Refining a nanobody against a Nicotiana attenuata cystatin

The target was a cystatin domain-containing protein from the wild tobacco Nicotiana attenuata, with this sequence: MRIARSGTSITGSGMRARLGFDISVHPGASFMASIAQLRSYLKNPKEKQIYTELCNLVIGIFNSQNPKEYEFVEIVKVNASFAAGTWFYFTFQARDTDDAVKIFQALVWDGINGTRKVEFCRLKKFIK

The site lay mainly along a helical stretch from E53 to Q65, together with the following loop, the N-terminus and the strand residue R116.

The binder was a 116-residue nanobody that started as: EVQLQASGGGLVQAGGSLRLSCAASRSLSDFVVMGWYRQAPGKQRELVASIDSEDETNYPDSVKGRFAISRDNAENTVYLQMNSLKPEDTAVYYCNTLLPNAKRFWGQGTQVTVSS

Folding the sequences together gives this model.
């Protein structure tokens, strides 16, 4: 499985990844029209469990690459682009060992054949 | 299911070296990341080394330059080479793996004791 390192941009994807997390501020962009915010998991526990598993995979990889450990707290937002699998743009909360809650962004591929790839995971600064 | 067998611990004098081994019950290519952690009495478990499927390694500053993680895919074994050991490195050392389904598996610990 290919894994994006914390704080490291993977080839050619940095601007698209940023836009995919924040599609509400870029109306009319053609590639943004293929990315949609998902809300169905709020009423579907099985769907939410799958997204929580993916976020836990992300934070598990992040913790193995960084000295500070984080524990997943909750999903903030899920955007997706559909193909022969799904590109998920997860925004989620995780708590560090000092009990501080931080916001993470991750781009994750979930293929129909069970293949999963975390393209990157990055820590955002505290959001008011 | 994954079984991990850690070995190679022991007593060593400060400044010495030791190599830990972690044998896995299945192919290392099944794992997202493999790592070594340690826990001293009264302290929280901490990461000391990790290696992913692309051979990218990570170390905390406390061991960087002294410890080296590596793997042997043919033997399904991950190694931790520990050099320039200090009494502060005294701990139980654990290996672990992370699978694509976010499950994590731990080996039994192996004791490392560094005497001054």
């Amino acid at each position: 499985m290919r894994i994006a390192r914390s704080g490291t941009s993977i080839t050619g994807s940095g601007m698209r990844a940023r836009l995919g997390f924040d599609i509400s501020v870029h109306p009319g962009a053609s590639f943004m029209a293929s990315i949609a915010q998902l809300r169905s998991y709020l009423k579907n526990p099985k769907e939410k469990q799958i997204y929580t598993e993916l976020c836990n995979l992300v934070i598990g990889i992040f913790n193995s690459q960084n000295p500070k450990e984080y524990e997943f707290v909750e999903i903030v937002k899920v955007n997706a682009s559909f193909a022969a699998g799904t590109w998920f743009y997860f925004t989620f909360q995780a708590r560090d060992t000092d009990d501080a809650v931080k916001i993470f962004q991750a781009l994750v591929w979930d293929g129909i054949n069970g293949t999963r790839k975390v393209e990157f995971c990055r820590l955002k600064k505290f959001i008011k | 299911e994954v079984q991990l067998q850690a070995s190679g611990g022991g007593l060593v004098q400060a400044g010495g070296s030791l190599r830990l081994s972690c044998a896995a019950s299945r192919s290392l290519s099944d794992f997202v990341v493999m790592g070594w952690y340690r826990q001293a009495p009264g302290k929280q478990r901490e990461l000391v080394a990790s290696i992913d499927s692309e051979d990218e390694t990570n170390y905390p500053d406390s061991v960087k330059g002294r410890f080296a993680i590596s793997r042997d895919n043919a033997e399904n074994t991950v190694y931790l080479q520990m050099n320039s050991l200090k009494p502060e490195d005294t701990a139980v050392y654990y290996c672990n793996t992370l699978l694509p389904n976010a499950k994590r598996f731990w080996g039994q610990g192996t004791q490392v004791t560094v005497s001054s």

Residues are numbered sequentially along each chain, not by an antibody scheme. All structures and effects here were predicted by computer, not measured. Each design was made from the best one so far, the incumbent, and compared with it.

The first design made V32L in CDR1. The starting nanobody had no reliable placement on the target, so the valine had no assignable contacts. Computed binding went down. The variant could not be placed reliably either, which left the drop unexplained.

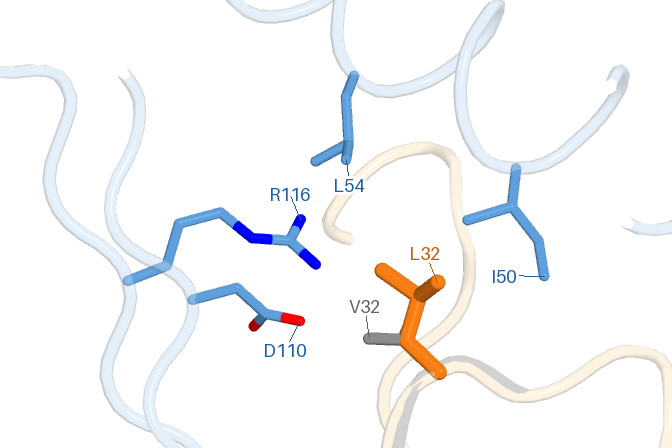
V32L near target I50, L54, D110 and R116, with the old binder laid onto the new pose, the old side chain gray, the new one orange and target residues blue. Here and below, any dashes link polar atoms that lie close in one sampled model; the discussion ignores those that don't recur across predictions.

P100S replaced a CDR3 proline, likewise without assignable contacts. The predicted effect was positive, and this became the incumbent. The nanobody now had a credible pose, with the backbone of S100 hydrogen-bonded to target R116. Since the serine side chain did not make that bond, the benefit may have come from giving the loop more freedom than proline allows.

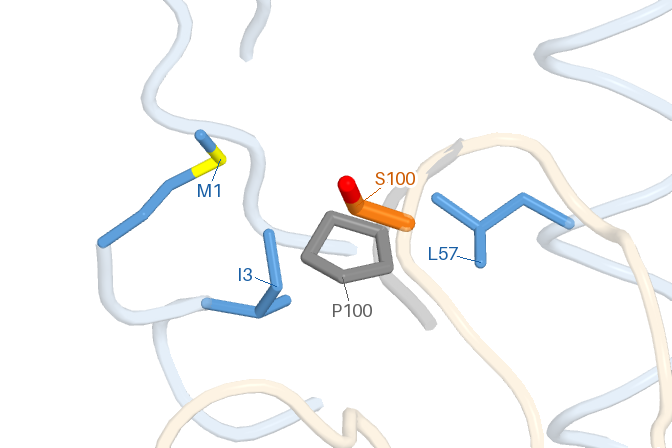
P100S with target M1, I3 and L57.

In CDR2, N58Y replaced an asparagine that rested against target Q65. The calculation strongly favored it, and it was carried forward. The tyrosine lay against both Q65 and N66, while binder R104 gained a hydrogen bond to target S64. A broad aromatic ring can stack against flat side-chain amides, and it probably covered the end of the helix better.

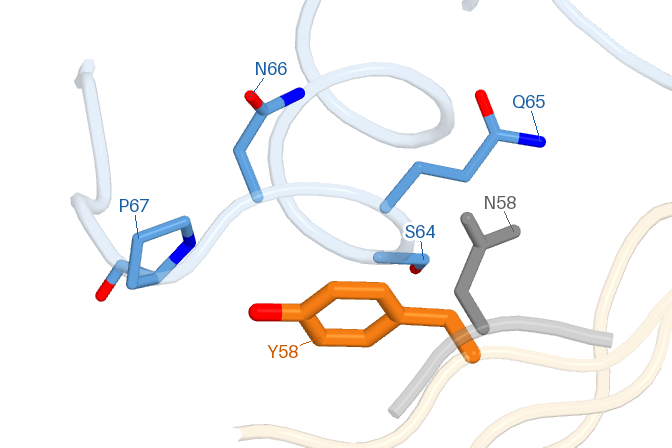
N58Y beside target S64, Q65, N66 and P67.

The next design combined the reversions Y58N and S100P with N101S. Y58 had covered target Q65 and N66, S100 had bonded to R116, and N101 had only grazed target E53 and R116. Computed binding fell sharply. N58 reached only Q65, S101 remained marginal, and hydrogen bonds from binder S53 to target M1 and binder R104 to target S64 disappeared. Proline kept the backbone bond to R116, so that bond did not require serine. Undoing both earlier gains was the likely cause, though N101S was not tested separately.

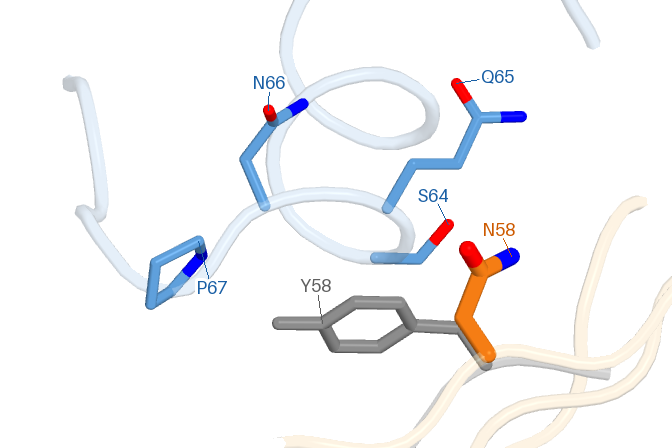
Y58N beside target S64, Q65, N66 and P67.

A102L changed a CDR3 alanine that sat against target E53, N56 and L57. This design was expected to be a much weaker binder. It had no dependable pose, suggesting that there was too little room against the helix for a branched leucine.

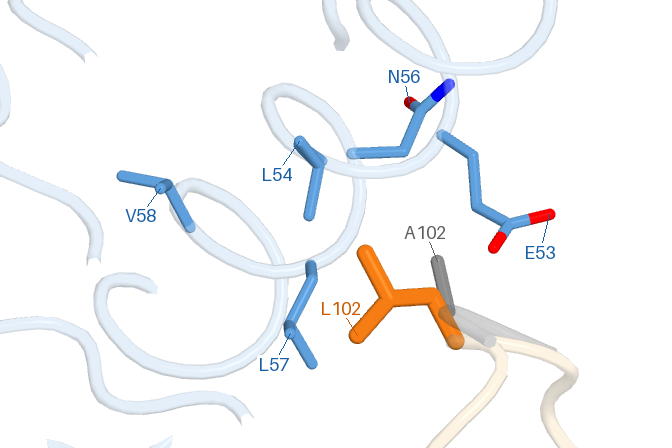
A102L laid onto the earlier design's pose, with target E53, L54, N56, L57 and V58.

S53N, L98F and S100R came together. Binder S53 had hydrogen-bonded to the backbone of target M1, L98 had nestled against target L57, G60 and I61, and S100 had bonded to R116. The design underperformed badly in silico and could not be placed with confidence. Phenylalanine may have crowded the helix, or arginine may have been repelled by target R116, but the effects could not be separated.

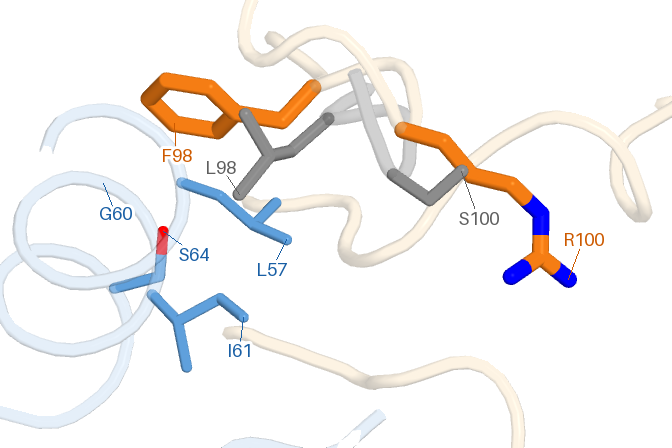
L98F and S100R with target L57, G60, I61 and S64.

A102R returned to the alanine lying against target E53, N56 and L57. The calculation strongly disfavored it, and no reliable pose emerged. Arginine could in principle have paired with E53, but it fared like leucine, which pointed to size as the shared problem.

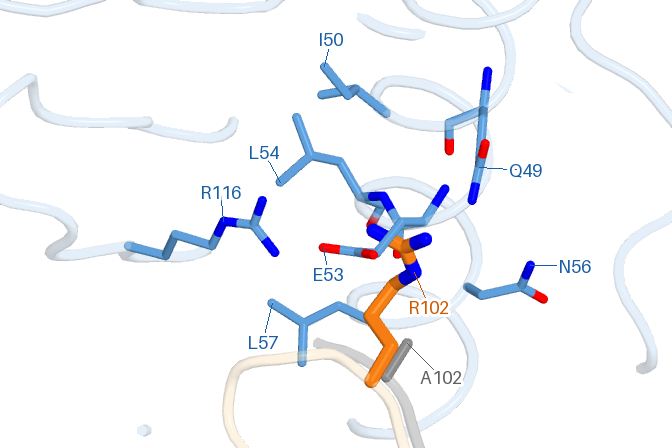
A102R laid onto the earlier design's pose, with target residues including E53, N56, L57 and R116.

S53N was then tried alone, replacing the serine bonded to the target M1 backbone. Computed binding was essentially unchanged, and the incumbent stayed. Asparagine made the same bond, although binder V32 lost contact with target L57. Either small polar residue apparently served, so the earlier triple substitution probably suffered from L98F, S100R or both.

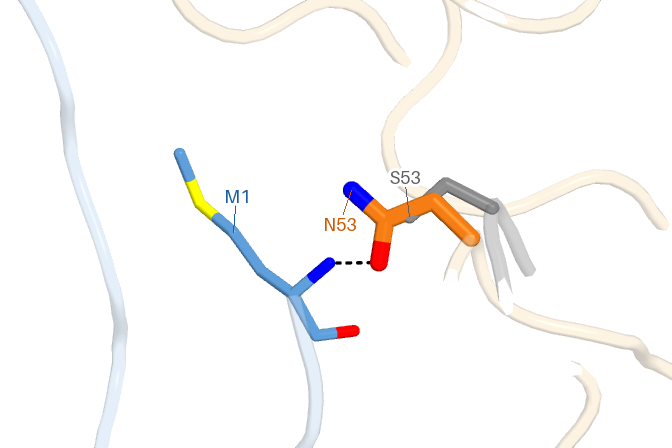
S53N next to target M1.

S50G removed a CDR2 side chain at a position hydrogen-bonded to the backbone of target S64. The predicted effect was strongly negative. The nanobody's placement became uncertain, perhaps because glycine has no hydroxyl to offer and also loosens the local backbone.

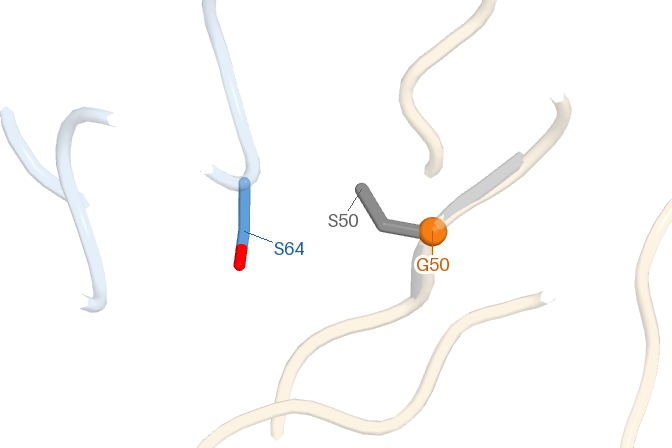
S50G laid onto the earlier design's pose, with target S64.

Another design combined S53N, L99A and A102G. S53 had bonded to target M1, L99 had just brushed target L57, and A102 had pressed against target E53, N56 and L57. It outperformed the incumbent in silico, and all three substitutions were kept. N53 retained the M1 bond, A99 still brushed L57, and G102 only skimmed the alanine's former partners.

Elsewhere, binder Y37 gained a hydrogen bond to target E69, binder R104 formed a salt bridge with that glutamate, and binder D52 bonded to the M1 backbone. In exchange, binder V32 and L98 lost contact with target L57, and R104 lost a hydrogen bond to the target G60 backbone. Smaller CDR3 side chains plausibly let the nanobody settle differently. S53N alone had been neutral, but L99A and A102G were not isolated.

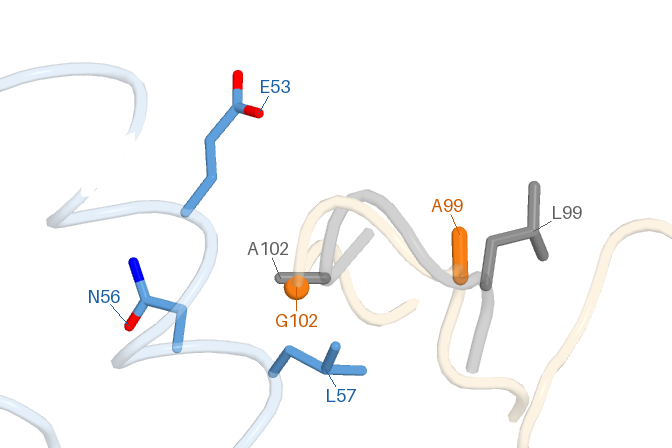
A102G and L99A with target E53, N56 and L57.

Y58D, A99K and N101V replaced the tyrosine on target Q65 and N66, the alanine brushing target L57, and the asparagine grazing target E53 and R116. Computed binding dropped steeply, and the pose was no longer trustworthy. Swapping the ring for a short, charged side chain was a reasonable suspect, though the other substitutions could have contributed.

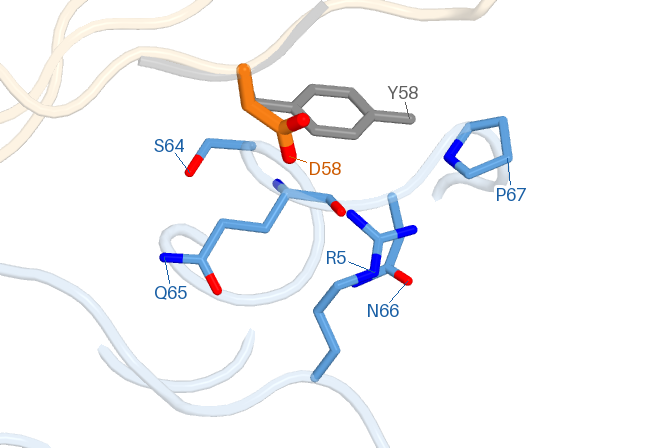
Y58D laid onto the earlier design's pose, with target R5, S64, Q65, N66 and P67.

A99Y, G102N and R104N all fell in CDR3. A99 and G102 had lightly touched the target helix around L57, and R104 had paired with target E69. The result was expected to be a far weaker binder, and it lacked a credible placement. Asparagine at 104 could not form a salt bridge, while the other substitutions added bulk near the helix, so either kind of change might have been responsible.

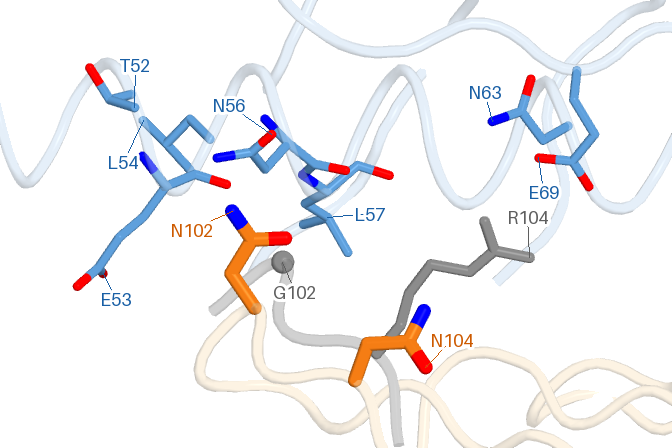
G102N and R104N laid onto the earlier design's pose, with target residues including E53, N56, L57, N63 and E69.

D52H, L98E and R104I followed. D52 had touched and hydrogen-bonded to target M1, L98 had rested on target G60 and I61, and R104 had paired with E69. This combination was heavily disfavored by the calculation and gave no dependable pose. Putting a charge against a nonpolar patch and removing the partner of E69 were both plausible costs, but no single substitution could be blamed.

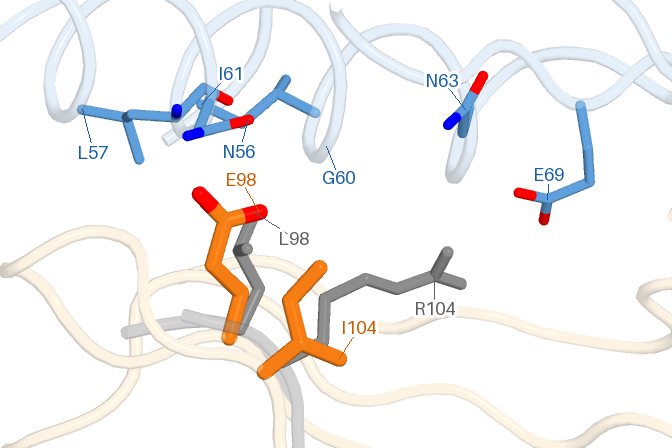
L98E and R104I laid onto the earlier design's pose, with target N56, L57, G60, I61, N63 and E69.

D52F, Y58F and N101Y replaced the aspartate bonded to target M1, the tyrosine on target Q65 and N66, and the asparagine near target E53 and R116. The predicted effect was negative. F58 kept both partners and Y101 stayed peripheral, while F52 lay against target I61 and Q65 instead of M1. Binder V32 and L98 regained target L57, and binder Q44 met target T97, but the hydrogen bonds from binder Y37 to E69 and binder N53 to M1 were lost. The added packing apparently did not make up for the polar contacts.

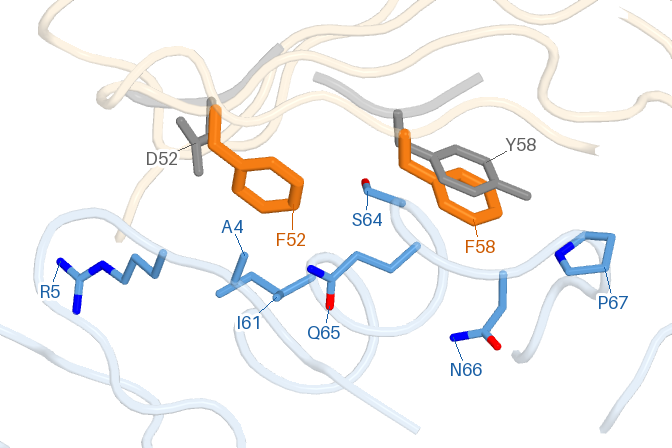
Y58F and D52F with target residues including R5, I61, Q65 and N66.

Y58Q changed only the tyrosine spanning target Q65 and N66. It underperformed the incumbent in silico. Glutamine touched just Q65, as asparagine had, and binder D52 no longer packed against target M1. This supported the idea that spanning both target residues called for a ring.

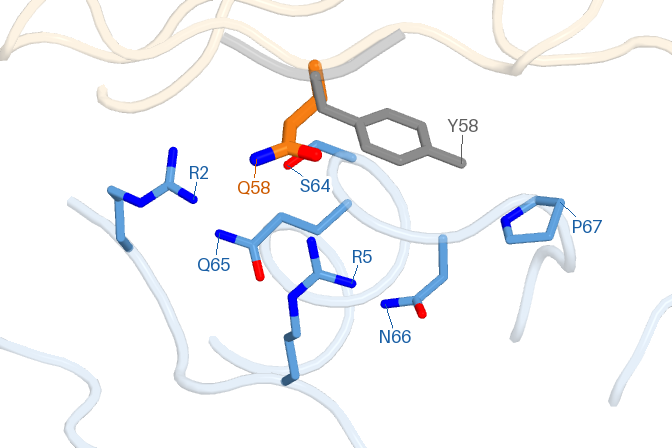
Y58Q with target R2, R5, S64, Q65, N66 and P67.

The best design overall carried S53N, N58Y, L99A, P100S and A102G, had a confidently modelled interface, and was expected to be a much stronger binder than the start. Its sequence was: EVQLQASGGGLVQAGGSLRLSCAASRSLSDFVVMGWYRQAPGKQRELVASIDNEDETYYPDSVKGRFAISRDNAENTVYLQMNSLKPEDTAVYYCNTLASNGKRFWGQGTQVTVSS

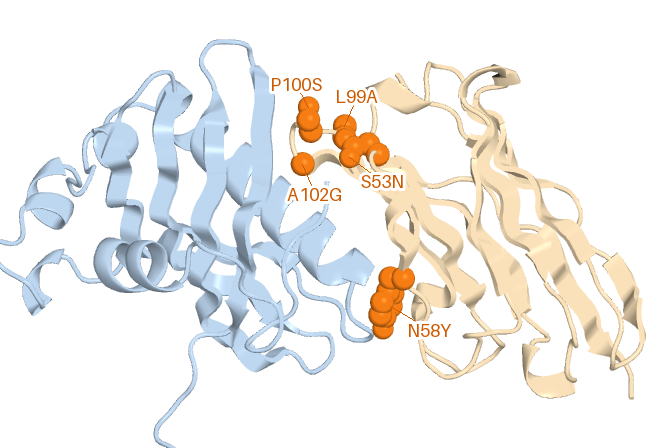
The whole final complex, with the target pale blue, the binder pale orange and the side chains that differ from the start as orange spheres.

For this target, the predictions favored a compact CDR3 against the helix, surrounded by polar anchors. In CDR3 that meant leucine at 98 on target G60 and I61, serine rather than proline at 100 with its backbone bonded to target R116, and small residues at 99 and especially 102. Binder R104 and framework Y37 supplied a positive charge and a hydrogen bond for target E69.

In CDR2, they favored tyrosine at 58 across target Q65 and N66, and serine at 50 bonded to target S64, which binder V33 and L47 also touched. The target's N-terminus was held by binder D52 and a serine or asparagine at 53, both bonded to M1, and by a salt bridge from binder E56 to target R2. The clearest things to avoid were bulk at 102, glycine at 50 and an amide side chain in place of the ring at 58. On the weaker evidence of combined substitutions, the calculation also disfavored replacing D52, L98 or R104, or putting arginine at 100.